# Shaping a nanobody against deoxynucleoside kinase

A tyrosine on one helix of the target, deoxynucleoside kinase from Thermotogota, is a meeting point for the CDR1 and CDR3 loops of the starting nanobody. Further along the site, hydrophobic side chains mingle with arginines and acidic residues. Every structure and binding outcome here is a computer prediction, not a measurement.

Target sequence: MGKMIVFAGNVGSGKTTIARALADALGFEIHFESVSDNPFLEDFYHNQRKWAYHLQTFFLIHRFTALKEAMEKGSNIVFDRSIYEDAEIFARNLYETGKMEKREFETYLDMFYSMIKYIPHPDLLVFIDADIDTILARIRKRGRNMELEVPIAYWQQLANLYDSWISRYDYSPVYRIDAKFVDIERYPDHLDKIVSDVKRILKI

Starting nanobody: QVQLVESGGGLVRTGGSLRLSCAASGSDFIILLAKWYRQAPGLQREWIATIISNRNIKYASSVEGRFTGSRENEETVYLYLNNLEPEDTAVYYCEVLLEDLYLPYWGQGTQVTVSS

Predicted structure:
């Protein structure tokens, strides 16, 4: 009967930092999606169009199993990432960018929606809402040793997928954090407000 | 632009050892797969290792038994270079596939020089 908080947000949004801090402040366990030893990774690296469906299906099954096992512990847990994003953002993006055929993507979604019927829904979704300029600024600040050249159109595509998914999401309350105005590393009172709001929503 | 950073190179004598690292630090990116390459001046780039997990690592025959890959965490991979020979002198590069972006990314390289 534990509480389950699921984080969502574009890469570079500061999601992980806030998820760790919130879990610590609440005394919740934190669950990170581990890198699975996906047998299709090298094939996908060389030919995304041929192997995207295989790659995503392997991640879906294994991450669903890990999620189900974590929920069965009965403890309070924060998930830094979840299979909801795997399906609604990343598999959908692979389809929209031509790396999955329509029948592959539709089959994948059918599997995803069928599988999530057999697990409890989150008690809260925390969505880190970051515009592209905010993401790029944070990547530059944090990723000084990494050169990452991703077209603006690609970032906009991901942002559109998040906006569309969040507008359809109805499994739990959504707590939206506007990343432009939140910096818990520089301003600790920003975390205090987040913790207070989450406790109120979860009635804890 | 922010680059994927290889580090740990340097000058070492024949028979020496080095540890190279490849990190996507500070970005919250997860490395799904990393490939190590090397390139000596005037030669073609040579694949030397592929690291997916600590239980799934492949090596080129030219370095198998001497080089060992490992993954520290989701953001950092290592390549341990042992029993180095002058023929191992090259710039060593890391190329990664990052989760969430599914695009390969390439570092600037780290120089390894093995003297007699």
């Amino acid at each position: 009967m534990g509480k389950m908080i699921v984080f969502a947000g574009n890469v570079g949004s500061g999601k992980t930092t806030i998820a760790r801090a919130l879990a610590d402040a609440l005394g919740f366990e934190i669950h990170f999606e581990s890198v699975s030893d996906n047998p299709f990774l090298e094939d996908f690296y060389h030919n995304q169009r041929k192997w995207a469906y295989h790659l995503q299906t392997f991640f879906l099954i294994h991450r669903f199993t890990a999620l189900k096992e974590a929920m069965e512990k009965g403890s309070n847990i924060v998930f830094d990432r979840s299979i909801y994003e795997d399906a609604e953002i990343f598999a959908r993006n692979l389809y929209e960018t031509g790396k999955m055929e329509k029948r592959e993507f539709e089959t994948y979604l059918d599997m995803f929606y069928s599988m999530i019927k057999y697990i409890p829904h989150p008690d809260l979704l925390v969505f880190i809402d970051a515009d592209i300029d905010t993401i790029l600024a944070r990547i530059r600040k944090r990723g000084r040793n990494m050169e990452l050249e991703v077209p603006i159109a690609y970032w906009q595509q991901l942002a559109n997928l998040y906006d569309s998914w969040i507008s359809r999401y109805d499994y739990s309350p959504v707590y939206r954090i506007d990343a432009k105005f939140v910096d818990i590393e520089r301003y600790p009172d920003h975390l205090d407000k987040i913790v207070s709001d989450v406790k109120r929503i979860l009635k804890i | 632009q922010v680059q994927l950073v290889e580090s740990g190179g340097g000058l070492v004598r024949t028979g020496g050892s080095l540890r190279l690292s490849c990190a996507a630090s500070g970005s919250d990116f997860i490395i799904l797969l990393a490939k190590w390459y090397r390139q000596a001046p005037g030669l073609q780039r040579e694949w030397i290792a592929t690291i997916i997990s600590n239980r799934n690592i492949k090596y080129a025959s030219s370095v198998e038994g001497r080089f060992t890959g490992s993954r520290e965490n989701e953001e950092t991979v290592y390549l341990y270079l042992n029993n180095l020979e002058p023929e191992d002198t090259a710039v060593y590069y890391c190329e990664v596939l990052l989760e969430d972006l599914y695009l390969p990314y390439w570092g600037q390289g780290t120089q390894v020089t093995v003297s007699s």

Numbering runs sequentially along each chain and follows no antibody scheme. All replacements are in the nanobody. Each variant is compared with the parent sequence, meaning the best design so far.

## 1. D100G and P104I

Should D100G and P104I go into the affinity-maturation round? Yes; they are predicted to boost binding, and both enter the parent sequence.

In CDR3, Asp100 touches the target's Val11 and Phe90 and forms a salt bridge with Arg81. Glycine gives these up but makes a backbone hydrogen bond to the target's Asn93, perhaps because it lets the loop settle differently. Ile104 rests on the target's Tyr45, as proline does. Neither replacement can be credited alone.

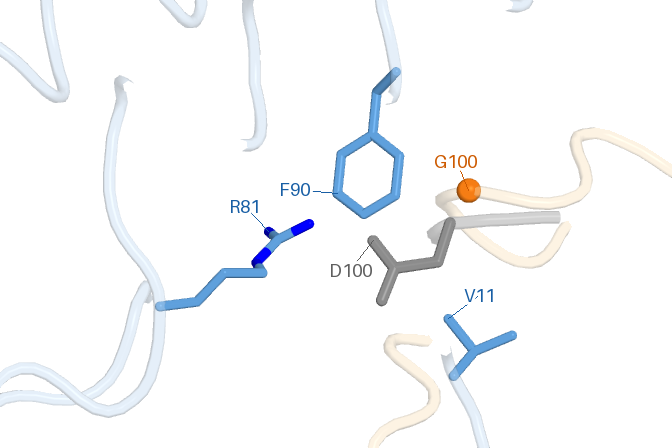
D100G beside Val11, Arg81 and Phe90, with the old side chain gray, the new residue orange and target residues blue. Dashes in these pictures mark polar contacts in a single prediction; the text counts only contacts that most of the models share.

## 2. I52L and S53L

Are I52L and S53L tolerated without loss of affinity? No, predicted affinity falls, and the parent sequence stays.

In CDR2, Leu52 loses isoleucine's contact with the target's Leu41. Leu53 reaches the target's Val35 but lacks serine's hydroxyl for bonding to Asp37, a role the binder's Asn54 takes over. This reshuffling does not clearly explain the decline.

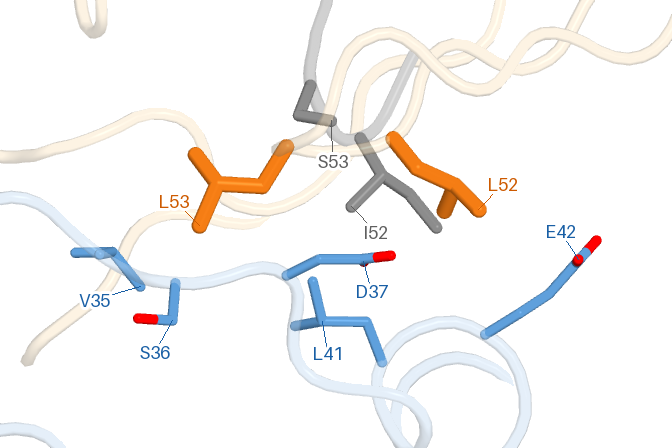
I52L and S53L near the target's Val35, Asp37 and Leu41.

## 3. F29I and K35Y

Is the variant with F29I and K35Y a stronger or weaker binder than the parent sequence? Weaker, by prediction, so it is dropped.

In CDR1, Ile29 keeps the target's Val11 but loses Trp155. Tyr35 still lies against the target's Tyr45, but offers Glu42 only a hydrogen bond where lysine forms a salt bridge. Losing that charge pairing is a plausible cost.

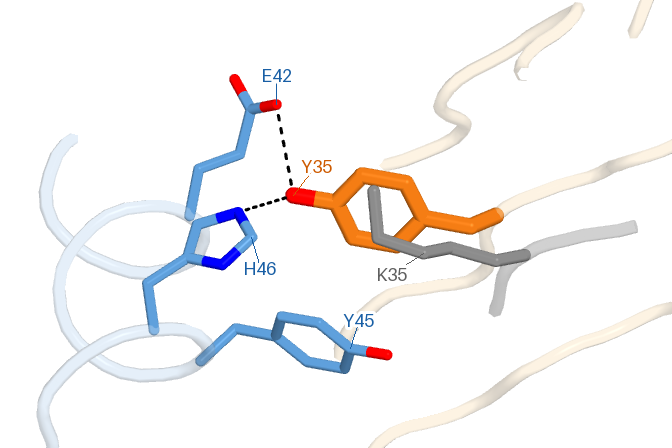
K35Y beside the target's Glu42, Tyr45 and His46.

## 4. E99Y and Y105M

Is binding gained or reduced with E99Y and Y105M? Gained, the prediction says, and both are carried forward.

CDR3's Glu99 pairs with the target's Arg63 and Arg81 but sits near the like-charged Asp86. Tyrosine hydrogen-bonds to both Arg63 and Asp86, while its ring meets Val35, Phe59 and Phe90. A neutral hydroxyl that both donates and accepts probably suits these mixed charges. Met105 keeps the target's Leu148 and loses Val150; its share in the gain is unknown.

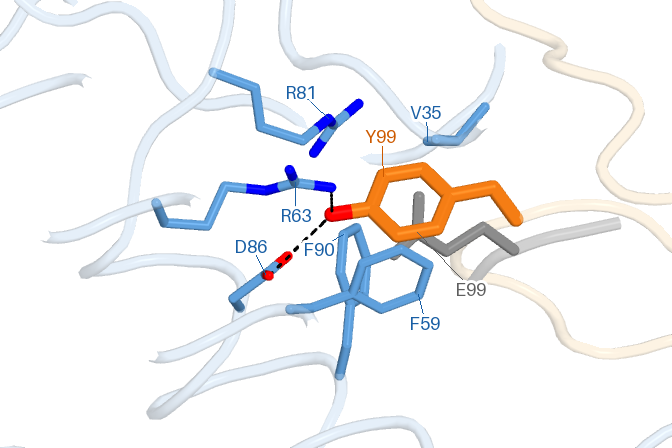
E99Y among the target's Val35, Phe59, Arg63, Arg81, Asp86 and Phe90.

## 5. E95F and I104E

What verdict describes the predicted binding consequence of E95F and I104E? Decline. Neither is kept.

Both CDR3 positions face the target's Tyr45. Phe95 still touches it but cannot make glutamate's hydrogen bond, and Glu104 only grazes the ring that isoleucine covers. Polar and nonpolar groups appear to have traded places unfavorably.

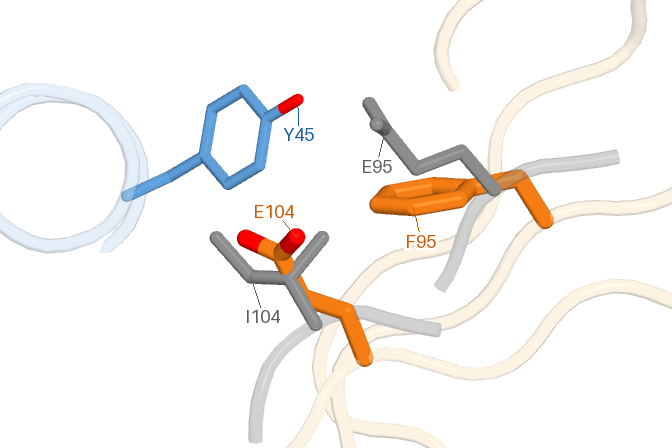
E95F and I104E around the target's Tyr45.

## 6. S27T and F29Y

Weaker or stronger: the binder with S27T and F29Y? Neither; modelled binding is about the same, and the parent sequence stands.

In CDR1, Thr27 settles against the target's Arg142, which serine only brushes. Tyr29 retains Val11 but loses Ile139. These peripheral changes may cancel or simply matter little.

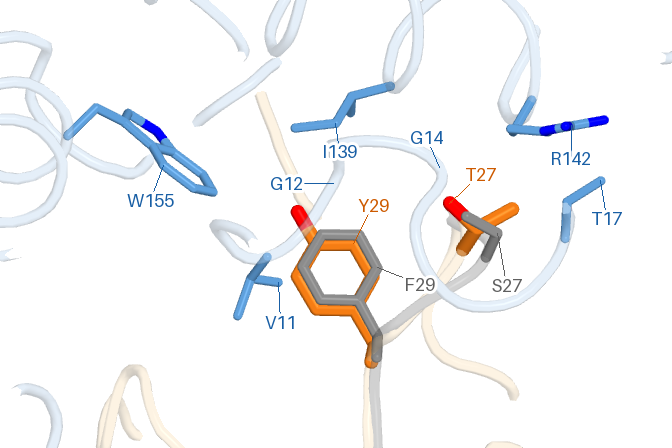
S27T and F29Y near the target's Val11, Ile139 and Arg142.

## 7. G26A and F29G

Should G26A and F29G go into the affinity-maturation round? They are optional; predicted binding seems unaffected, and they are not adopted.

Gly26 of CDR1 skims the target's Arg142, whereas alanine touches Ile139. Gly29 gives up Ile139 and most of its contact with Val11. The ring at position 29 appears dispensable, although Ala26 may compensate.

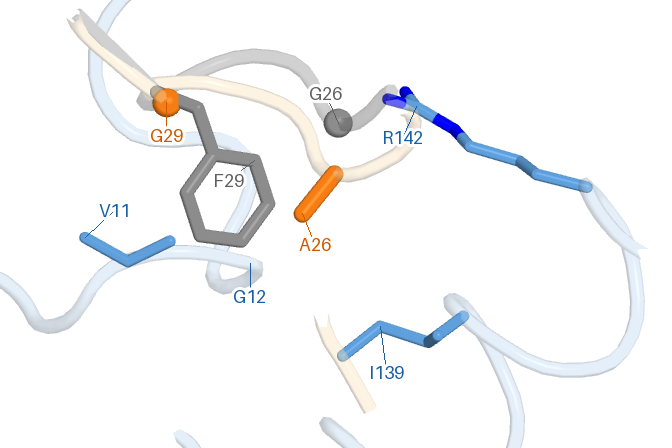
G26A and F29G near the target's Val11, Ile139 and Arg142.

## 8. I30L and L33S

Are I30L and L33S tolerated without loss of affinity? No, computed affinity drops, and both are set aside.

In CDR1, Leu30 preserves isoleucine's contact with the target's Val35. Leu33 spans the target's Leu41, Glu42 and Tyr45, but the short, polar serine reaches only Tyr45. Uncovering this helical surface is the likelier cause.

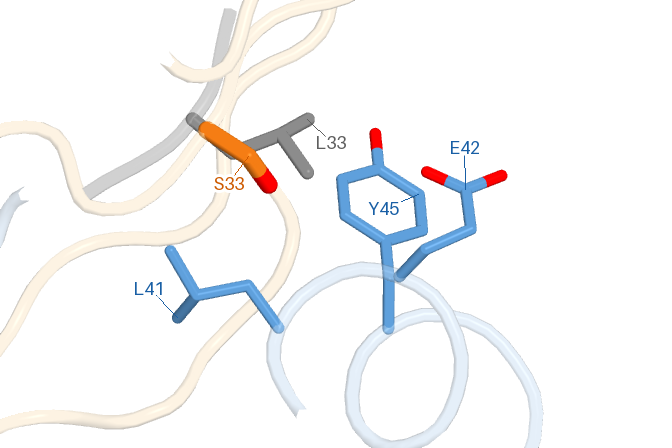
L33S facing the target's Leu41, Glu42 and Tyr45.

## 9. S53Q and L101W

Does the variant with S53Q and L101W bind more strongly or more weakly than the parent sequence? More weakly in the model, so it is discarded.

CDR2's Gln53 touches the target's Asp37 without serine's hydrogen bond. In CDR3, Trp101 keeps Val11 and the backbone bond to Tyr154, but trades leucine's packing against Tyr154 and Trp155 for Asn10, Phe90, Leu158 and a hydrogen bond to Tyr162. The added contacts do not explain the decline.

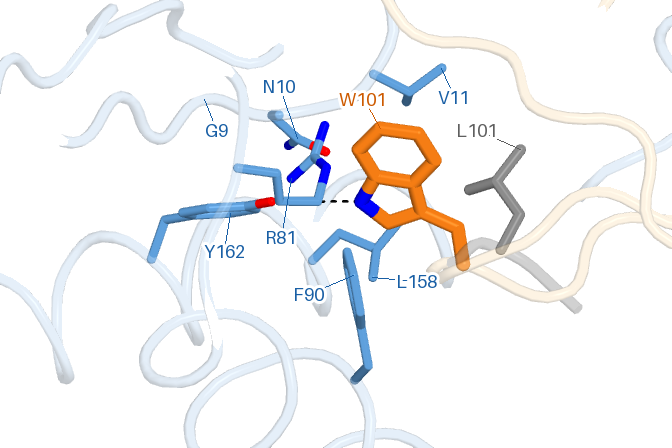
L101W among the target's Asn10, Val11, Phe90, Leu158 and Tyr162.

## 10. L33I and L101W

Is binding gained or reduced with L33I and L101W? Reduced, according to the prediction; the parent sequence remains.

Ile33 holds the target's Leu41 and Tyr45 but loses Glu42. Trp101 makes the same contacts as before. As the replacement common to both weaker variants, tryptophan is suspect, possibly too bulky here, though it is never tested alone.

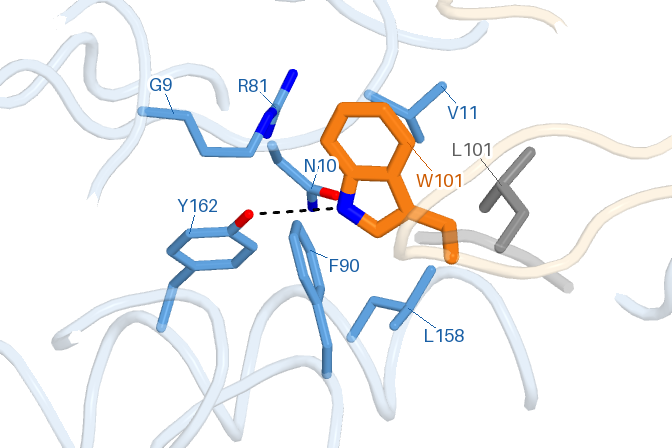
L101W near the target's Asn10, Val11, Phe90, Leu158 and Tyr162.

## 11. F29T and E95D

What is the expected binding consequence of F29T and E95D? None, roughly speaking, and the parent sequence is retained.

Thr29 loses the target's Ile139 and scarcely reaches Val11, while the shorter Asp95 preserves the hydrogen bond to Tyr45. Either acid seems to serve. Position 29 again looks permissive, suggesting that K35Y caused the decline in variant 3, although that had a different parent sequence.

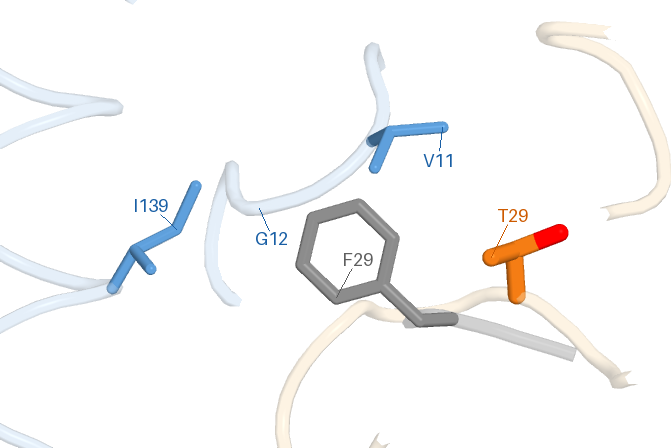
F29T near the target's Val11, Gly12 and Ile139.

## 12. G26Q and L97W

Weaker or stronger: the binder with G26Q and L97W? Much weaker, as modelled, and neither is kept.

CDR1's Gln26 finds no lasting partner. In CDR3, Leu97 sits against the target's Phe44 and Tyr45; tryptophan keeps Tyr45 but exchanges Phe44 for Gln48. The binder's Tyr102 also loses its packing against the target's Gln56. The large ring may disturb the loop's fit, though Gln26 could contribute.

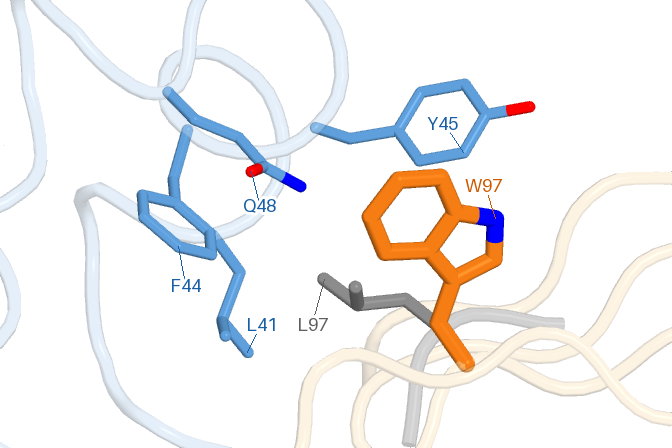
L97W beside the target's Leu41, Phe44, Tyr45 and Gln48.

## 13. L32M and Y102W

Should L32M and Y102W go into the affinity-maturation round? Yes; computed binding improves, and both join the parent sequence.

CDR1's Met32 keeps the target's Val35 and Leu41, extends to Phe59 and gains a backbone bond to Ser36. CDR3's Trp102 retains Phe44, Leu55, Leu94 and the backbone bond to Gln48. It surrenders tyrosine's hydrogen bond to Gln56 but packs against Phe90 and bonds to its backbone. Both replacements plausibly fill hydrophobic space better.

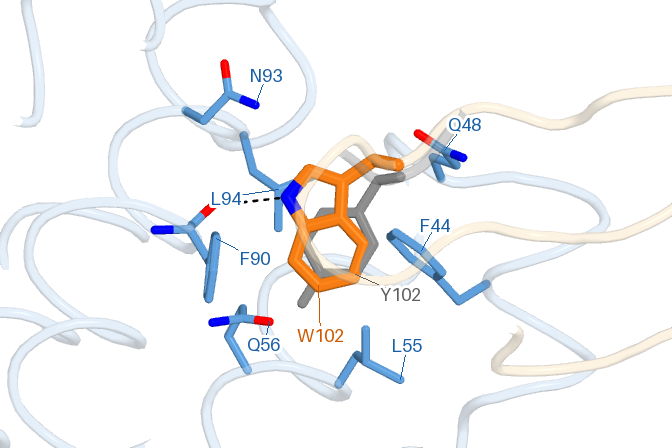
Y102W among the target's Phe44, Gln48, Leu55, Gln56, Phe90 and Leu94.

## 14. L33S and G100R

Are L33S and G100R tolerated without loss of affinity? No, predicted affinity falls sharply, and the variant is dropped.

Ser33 again loses the target's Leu41 and Glu42. Arg100 forms salt bridges with the target's Glu33 and Asp86, but approaches the like-charged Arg63 and Arg81 and forfeits the backbone bond to Asn93. The nanobody shifts on the target. Repulsion and crowding probably compound the loss at position 33.

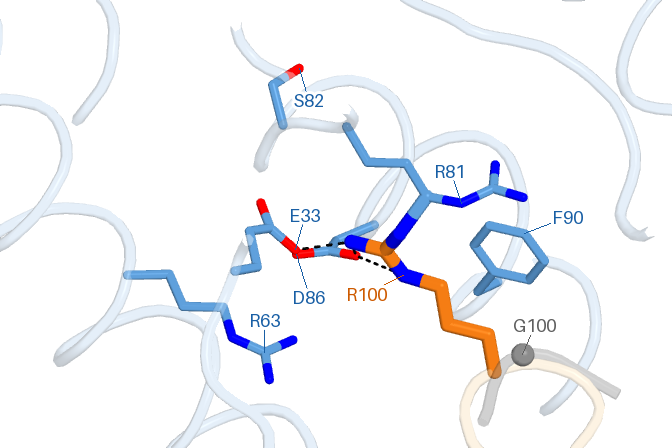
G100R among the target's Glu33, Arg63, Arg81, Asp86 and Phe90.

## 15. G100F and W102H

Is the variant with G100F and W102H a stronger or weaker binder than the parent sequence? Far weaker, by prediction, and it is not adopted.

Phe100 touches the target's Val11, Arg81 and Phe90 but loses the Asn93 bond. The smaller His102 loses Leu55 and the bond to Phe90's backbone. Either could be responsible. Aspartate, arginine and phenylalanine at position 100 all lack glycine's Asn93 bond, suggesting that a side chain there obstructs it.

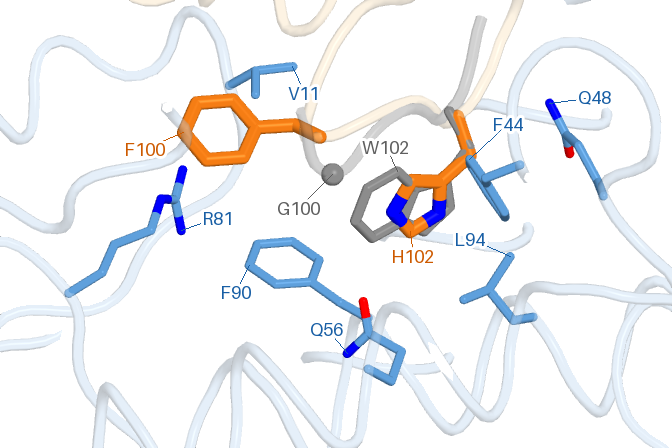
G100F and W102H near the target's Val11, Phe44, Arg81, Phe90 and Leu94.

## What the target wants

Variant 13 is the best overall, carrying L32M, E99Y, D100G, Y102W, P104I and Y105M. It is predicted to bind far better than the starting nanobody, with a confidently modelled interface.

Final sequence: QVQLVESGGGLVRTGGSLRLSCAASGSDFIIMLAKWYRQAPGLQREWIATIISNRNIKYASSVEGRFTGSRENEETVYLYLNNLEPEDTAVYYCEVLLYGLWLIMWGQGTQVTVSS

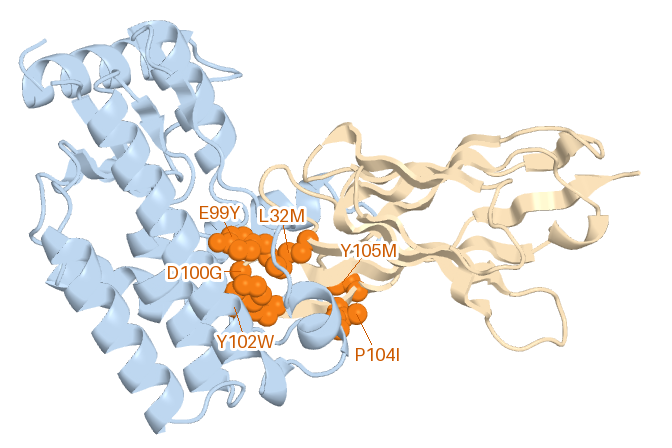
The final complex, with the target pale blue, the binder pale orange and side chains that differ from the start as orange spheres.

Because replacements come in pairs, preferences at single positions are inferences. In CDR3, the predictions favor a neutral, hydrogen-bonding tyrosine at 99 for the target's Arg63 and Asp86, glycine at 100, leucine at 97 and 101, and tryptophan at 102 against the target's Phe44, Leu55, Phe90 and Leu94.

Around the target's Tyr45, they favor leucine at binder position 33, an acid at 95 and a hydrophobic residue at 104, with Lys35 pairing with the target's Glu42. Methionine at 32 suits the target's Val35, Leu41 and Phe59, while position 29 accepts varied side chains.

The predictions argue against bulk or charge at 100, tryptophan at 97 or 101, serine at 33, and giving up the positive charge at 35.